The target is a bacterial transcriptional regulator of the DeoR/GlpR family, possibly a single domain of it, and its partner here is a 66-residue minibinder.

Target: MSFAPEVTTIVVGGILRRRTSSLVDMLSPDMLRRLHIDVAFLSCRGFTFANGMMESDLREAQLKRAMAMAAQRTVALIDTSKFGQPYTASSLLPEEVDELITGDELAPDARAQLQELGIETEYV

Starting binder: MSSSKKGMKKILVFFDDFDPNALEEFIKFLSKRKKGKKGVPEELSDEEIEEIMRLVKKALKERKKN

Structure prediction before any mutation:
Amino acid sequence: MSFAPEVTTIVVGGILRRRTSSLVDMLSPDMLRRLHIDVAFLSCRGFTFANGMMESDLREAQLKRAMAMAAQRTVALIDTSKFGQPYTASSLLPEEVDELITGDELAPDARAQLQELGIETEYV
Amino acid sequence: MSSSKKGMKKILVFFDDFDPNALEEFIKFLSKRKKGKKGVPEELSDEEIEEIMRLVKKALKERKKN
């Protein structure tokens, strides 16, 4: 019974949505409302300091927002190319992001703005 | 066996189809966290980190086939 004591549930979006339809069905906003998620790791299409995490599709923004609201902590996965890139809809405002992970090549001005917003940031 | 689900952590990882850079940043983050992070309630175990890294690397490999 080597796997019985604790089960870590990991949902990887994108590719898994297209190849594992059961994961897509589980990600509906209604089902997400019923889940308790300890940590959500979410990407986005773009990030601005005014509007936060942004998506080109309102339905995806709403879905990512539902994921964040179901989680105790949200960690944004935002590579440096996404900074300053606005899109159609905000999924999370800057103050709703608990932690941000980005590349260590992020410019000093952007780092300073993240610090001013109080966003806990990890540079990798 | 065990009826308790209190110890089970639910980790949601969601990436856009066209965001291989975010997956790579995440792998770097997990590697860095394994080396130096502390904090019991918020820390992932080494086993959880390894499992997440395996799944993310598998997803990256599948995208490169396309």

The site centers on the target strand carrying V39, A40 and F41, with which the binder's strand pairs through backbone hydrogen bonds. Nonpolar target residues I37, M67, L77 and I101 lie nearby, along with charged ones such as D38, K64 and E122. All structures and changes in binding described here are computed, not measured.

Is a colleague right to think that the binder mutant I11->A/L55->K binds more poorly than the starting design?

Prediction: Yes, it does, and no reliable pose emerges. Binder strand residue I11 rests on target V39 and F41, which alanine would cover less well. Helix residue L55 has no lasting target contact, but a charge there might disturb the fold. Either mutation could be responsible.

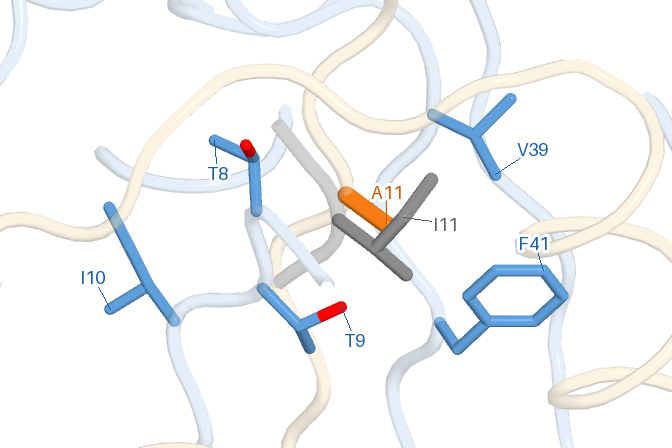
I11->A near target V39 and F41, with the old side chain gray, the new one orange and target residues blue. Here and below, any dashes link polar atoms that lie close in one sampled model; the description keeps to bonds found in a majority of the models.

Could P41->M/L44->M weaken the interaction?

Prediction: Unlikely; it should strengthen it. In this binder loop, M44 reaches target F41, whereas leucine had no regular partner, and M41 stays clear. Binder V40 takes up contact with target V39 as I11 loses it. Flexible methionine may fit the aromatic surface better, though neither mutation is tested alone. Both carry forward.

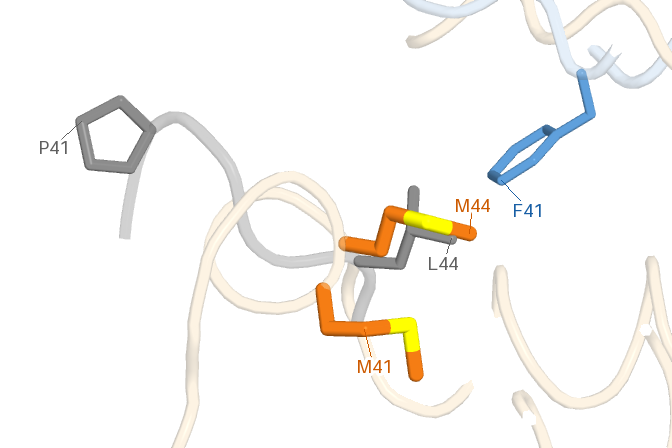
P41->M/L44->M near target F41, with the old binder laid onto the new pose.

Would you keep or drop K9->N/F29->H?

Prediction: Drop it; binding suffers and the pose becomes uncertain. Binder K9 lies against target D38, and F29, in the first helix, against target I101 and E122. Histidine is smaller and more polar than phenylalanine, so it may cover I101 poorly.

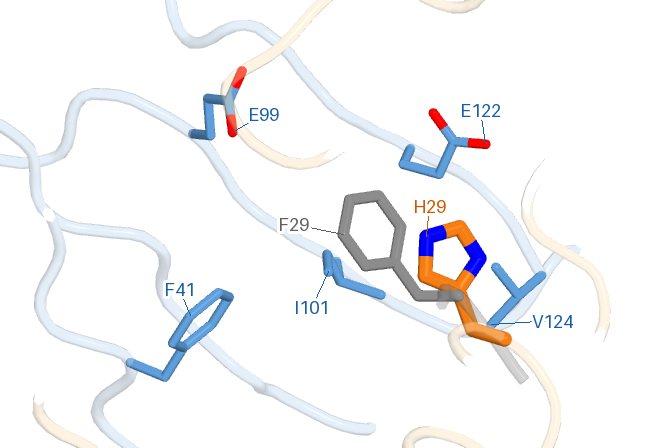
F29->H near target F41, I101 and E122.

Might you tell me whether V40->L/E51->L makes a weaker binder?

Prediction: Yes, a weaker one, without a dependable pose. Binder V40 nestles among target V39, F41, V75 and E99, and its backbone hydrogen-bonds to E99. E51, in the second helix, has no persistent contact. Leucine may fit valine's niche badly, but the cause is unresolved.

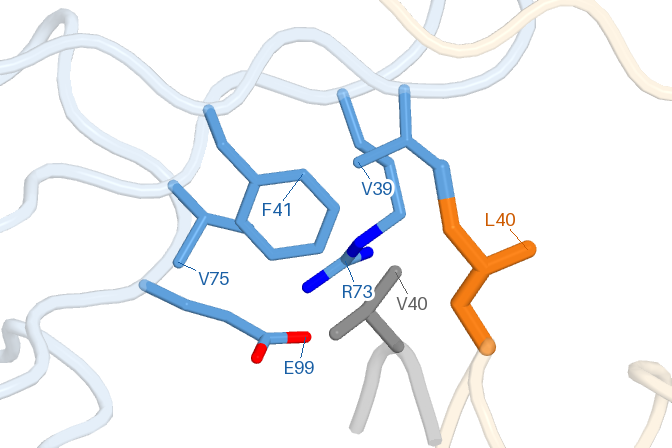
V40->L near target V39, F41, V75 and E99.

Does K5->N/F26->V bind more poorly than the best design so far, as my colleague suspects?

Prediction: Yes, and the model cannot place it with confidence. Binder K5 has no regular partner, while helix residue F26 covers target F41, L77 and I101. Valine probably leaves a gap over that nonpolar patch.

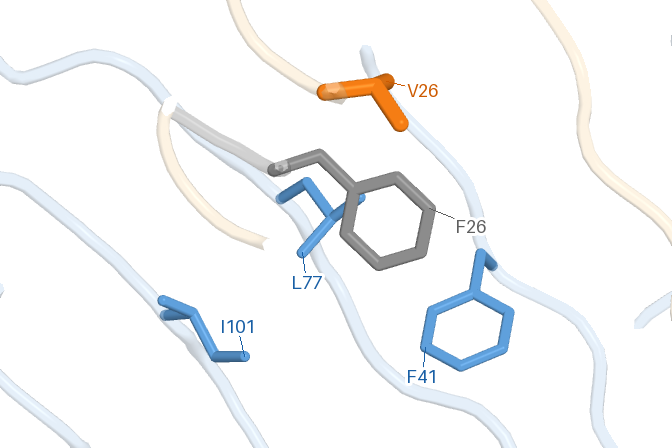
F26->V near target F41, L77 and I101.

Could S4->A/K6->P loosen the complex?

Prediction: Unlikely; binding should stay similar. Neither position in the binder's N-terminal loop holds the target before or after, although some contacts rearrange elsewhere. The mutant is set aside.

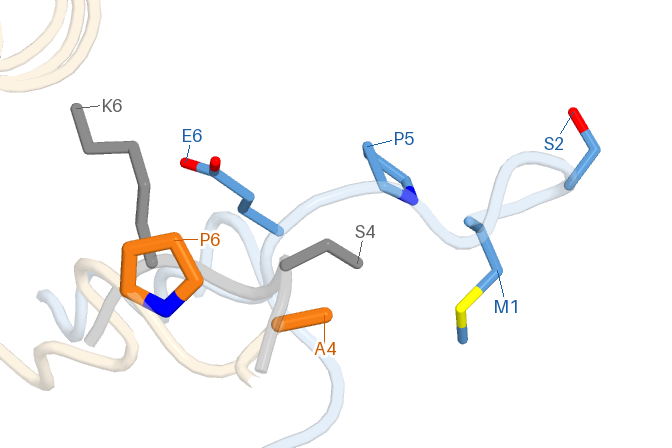
S4->A/K6->P near target M1, S2, P5 and E6.

Is D17->E/V40->R one to keep or to drop?

Prediction: Either way; binding hardly shifts, so it is not adopted. Binder position 17 trades backbone pairing with target I15 for a salt bridge to target R18. R40 leaves valine's niche and only grazes target E120. Gains may offset losses, and a larger residue at 40 is evidently not always ruinous.

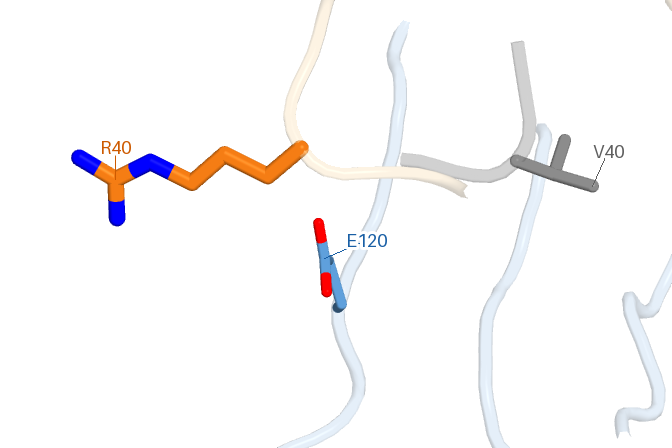
V40->R near target E120, with the old binder laid onto the new pose.

I wonder, does F15->T/D16->G make this a weaker binder?

Prediction: Yes, weaker, with no trustworthy pose. Binder loop residue F15 touches target L77 and pairs its backbone with target V12 and G14. Binder D16 forms a backbone hydrogen bond to target S43 and a salt bridge with K64. Losing the ring and the charge, with glycine's added flexibility, may unsettle the loop.

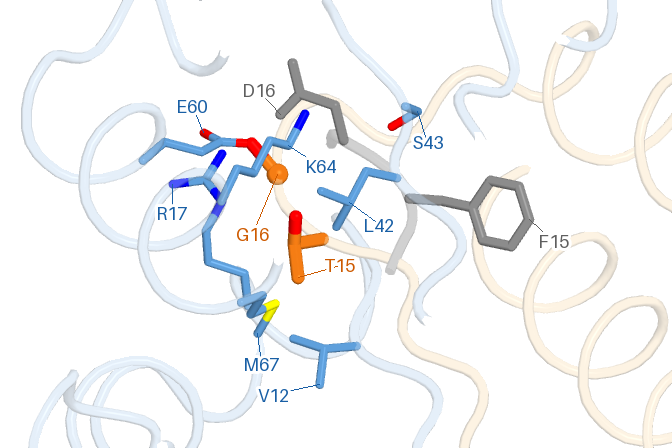
F15->T/D16->G near target V12, S43, E60 and K64.

My colleague expects K9->R/D17->Y to bind more poorly. Do you agree?

Prediction: No, binding is comparable, and the best design so far stands. Binder R9 meets target D38 as lysine did. Y17 lies against target G14 and I15, replacing the backbone pairing with I15 in what looks like an even exchange.

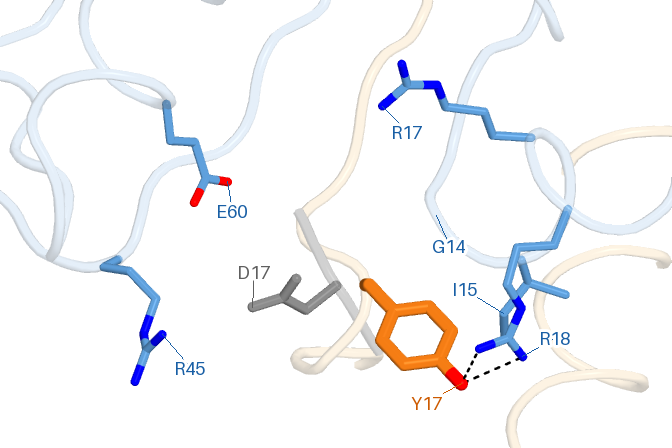
D17->Y near target G14, I15 and R18.

Could S4->G/M8->L weaken the interaction?

Prediction: Probably not; it should stay much the same. Binder position 4 remains free. M8 only brushes target E6, T8 and D38, while L8 settles against E6, a charged partner that probably offers leucine little. Neither mutation is retained.

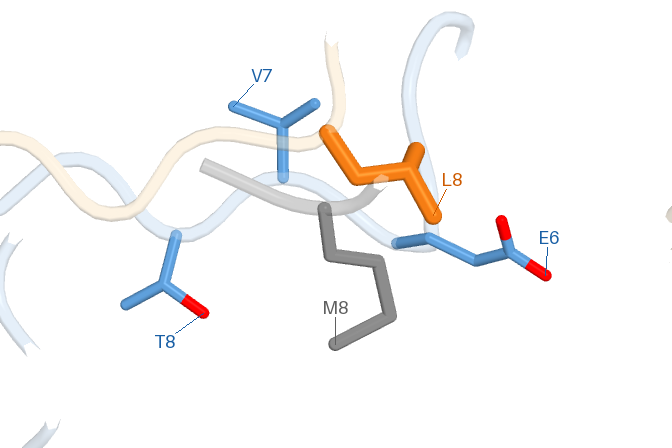
M8->L near target E6, V7 and T8.

Would you keep K9->N/E25->W?

Prediction: Either way; binding holds level, and the mutant is left behind. Binder N9 still meets target D38, which points to F29->H as the likelier problem in the earlier pair. In the first helix, W25 reaches target L77 and I101 and removes a negative charge near target E105. It also forfeits hydrogen bonds to the backbone of target D79 and G103, perhaps cancelling the gain.

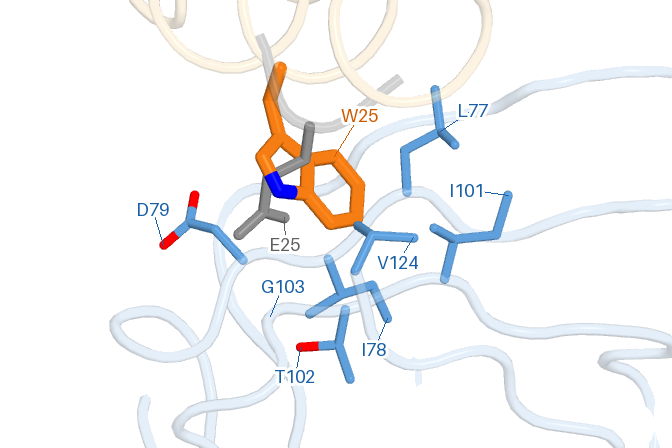
E25->W near target L77, D79, I101 and G103.

Might K10->I/E51->A make a weaker binder?

Prediction: Not weaker, just equivalent, so neither is taken up here. Binder I10 keeps the strand's backbone bonds to target D38 and V39, while its packing moves from target T8 and H36 to I37. Binder A51 makes only a glancing contact with target I10.

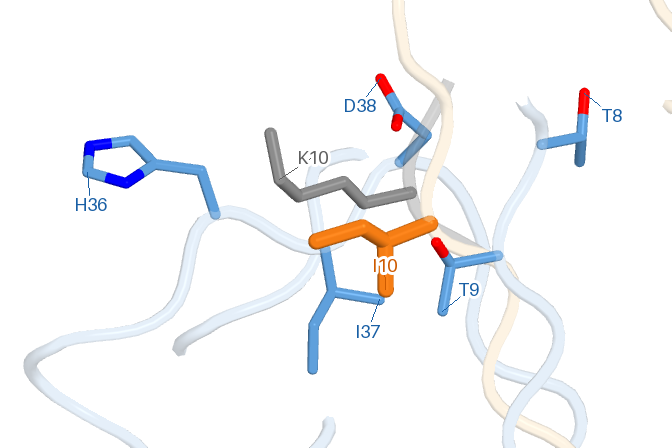
K10->I near target T8, H36, I37 and D38.

Is my colleague right that K10->I/E47->S binds more poorly?

Prediction: No, it binds more strongly, and both mutations carry forward. Binder I10 again meets target I37, a sensible partner for a nonpolar, strand-favoring residue, and binder K9 gains backbone pairing with target V7. Position 47 has no stable contact either way. Since K10->I also appears in the previous mutant, the accompanying mutation seems to matter, though the contacts do not show how.

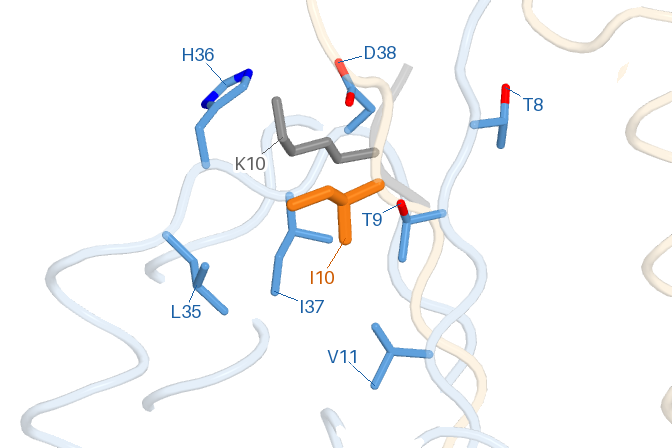
K10->I near target L35, H36, I37 and D38.

Could V13->T/R63->V weaken the interaction?

Prediction: Yes, it likely does. Binder strand residue V13 packs against target F41. With threonine the pose moves, and T13 meets target L42 and M67, nonpolar company that may suit a hydroxyl poorly. V63, in the second helix, rests on target I15, which arginine scarcely reached, but the pair is still a net loss.

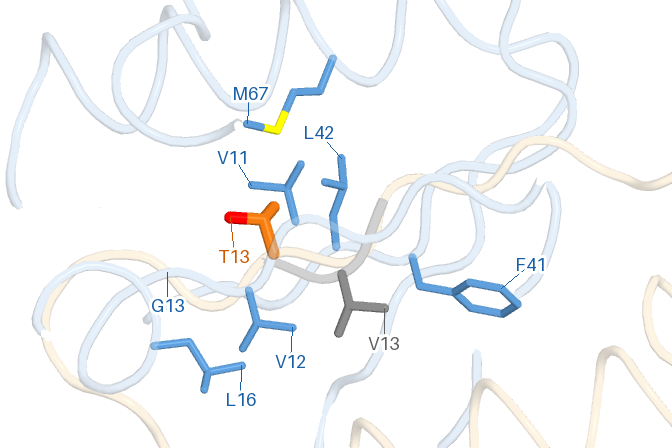
V13->T near target V11, F41, L42 and M67.

Keep or drop L12->A/F15->L?

Prediction: Drop it; binding suffers. Binder A12 preserves the strand's backbone bonds and still touches target I37, A40 and M67, but loses V11. L15 gives up backbone pairing with target I15 and only skims L77. Both side chains shrink, so thinner packing is a plausible cause.

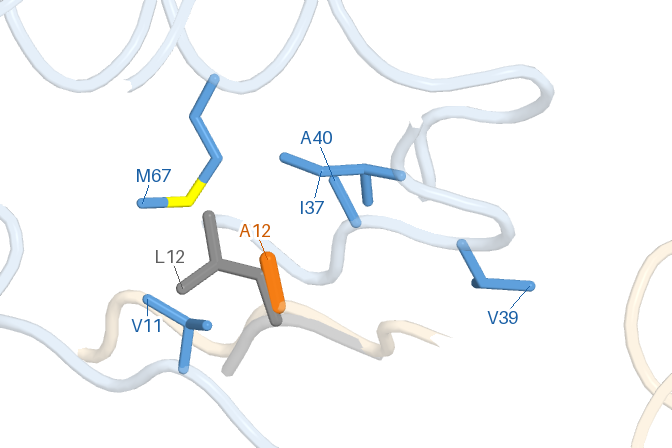
L12->A near target V11, I37, A40 and M67.

Would you say E25->T/K32->R makes a weaker binder?

Prediction: Not weaker; stronger, in fact, and both are kept. Binder T25 sits against target I101 and T102, losing a hydrogen bond to G103 but shedding the charge near E105. Along the same helix, R32 retains lysine's salt bridge to target E122 and hydrogen bond to the Y123 backbone, and adds contact with V124. Less repulsion and more packing may both contribute.

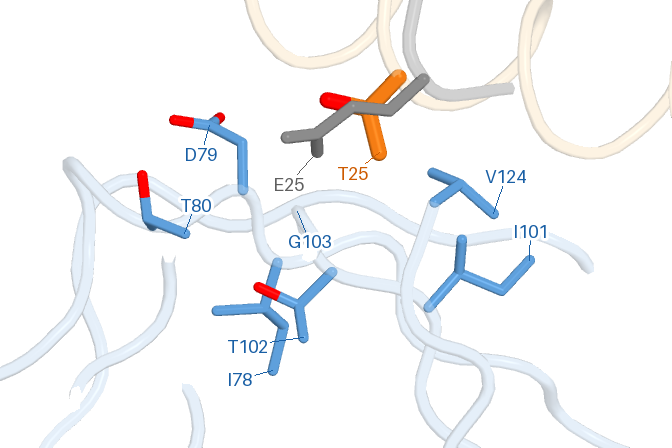
E25->T near target I101, T102, G103 and V124.

Does F14->P/F15->L bind more poorly than the best design so far, as my colleague believes?

Prediction: No, it binds far more strongly, and both mutations stay. The pose shifts: binder P14 lies against target L42 and M67, giving up phenylalanine's backbone pairing with F41 and S43. L15 has no lasting contact, and binder D17 replaces D16 in hydrogen-bonding to target S43. Proline may hold the loop in a better-fitting shape. F15->L also appears in a losing mutant, so its effect may depend on its neighbors.

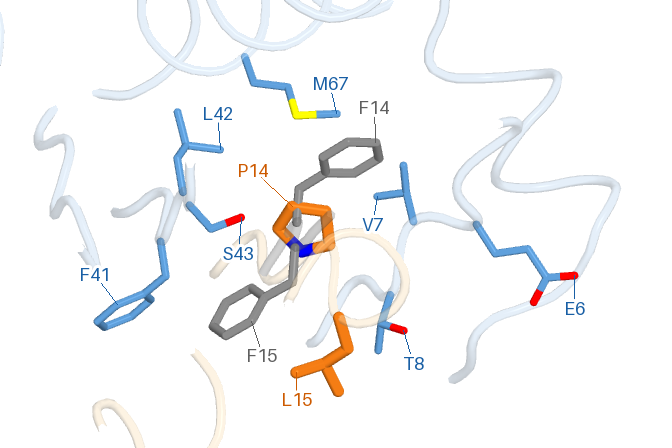
F14->P/F15->L near target F41, L42, S43 and M67.

This mutant is the best overall, predicted to bind far better than the start and with a confidently modelled interface. It carries K10->I/F14->P/F15->L/E25->T/K32->R/P41->M/L44->M/E47->S.

Final binder: MSSSKKGMKIILVPLDDFDPNALETFIKFLSRRKKGKKGVMEEMSDSEIEEIMRLVKKALKERKKN

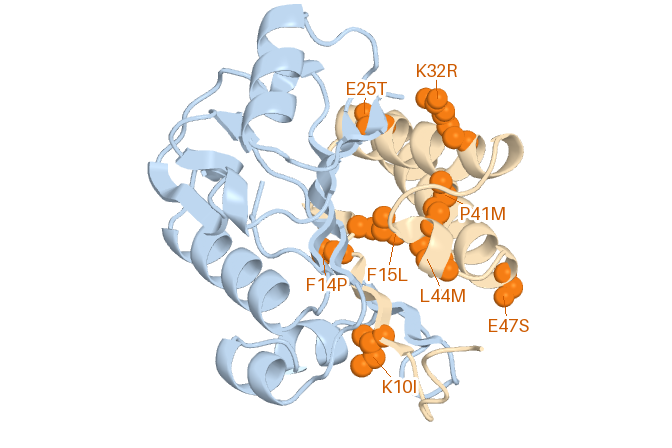
The whole final complex, with the target pale blue, the binder pale orange and side chains that differ from the start as orange spheres.

The predictions favor a binder strand paired with target D38, V39 and F41, with substantial nonpolar side chains at binder positions 10 to 12 covering target I37, F41 and M67. They favor proline at 14, together with leucine at 15, leading into a loop where D17 meets target S43 and K64. Binder F18, F26, V40 and M44 surround target F41, while the aromatic rings at 18, 26 and 29 cover target L77 and I101. Toward the target's C-terminus, they favor small, uncharged T25 paired with long, basic R32.

Binder positions 4, 6, 8 and 9 appear tolerant. Because mutations come in pairs, the cautions are inferences: avoid shrinking I11, L12 or F26, adding polarity at V13 or F29, placing leucine at 40, or stripping the side chains from F15 and D16 together.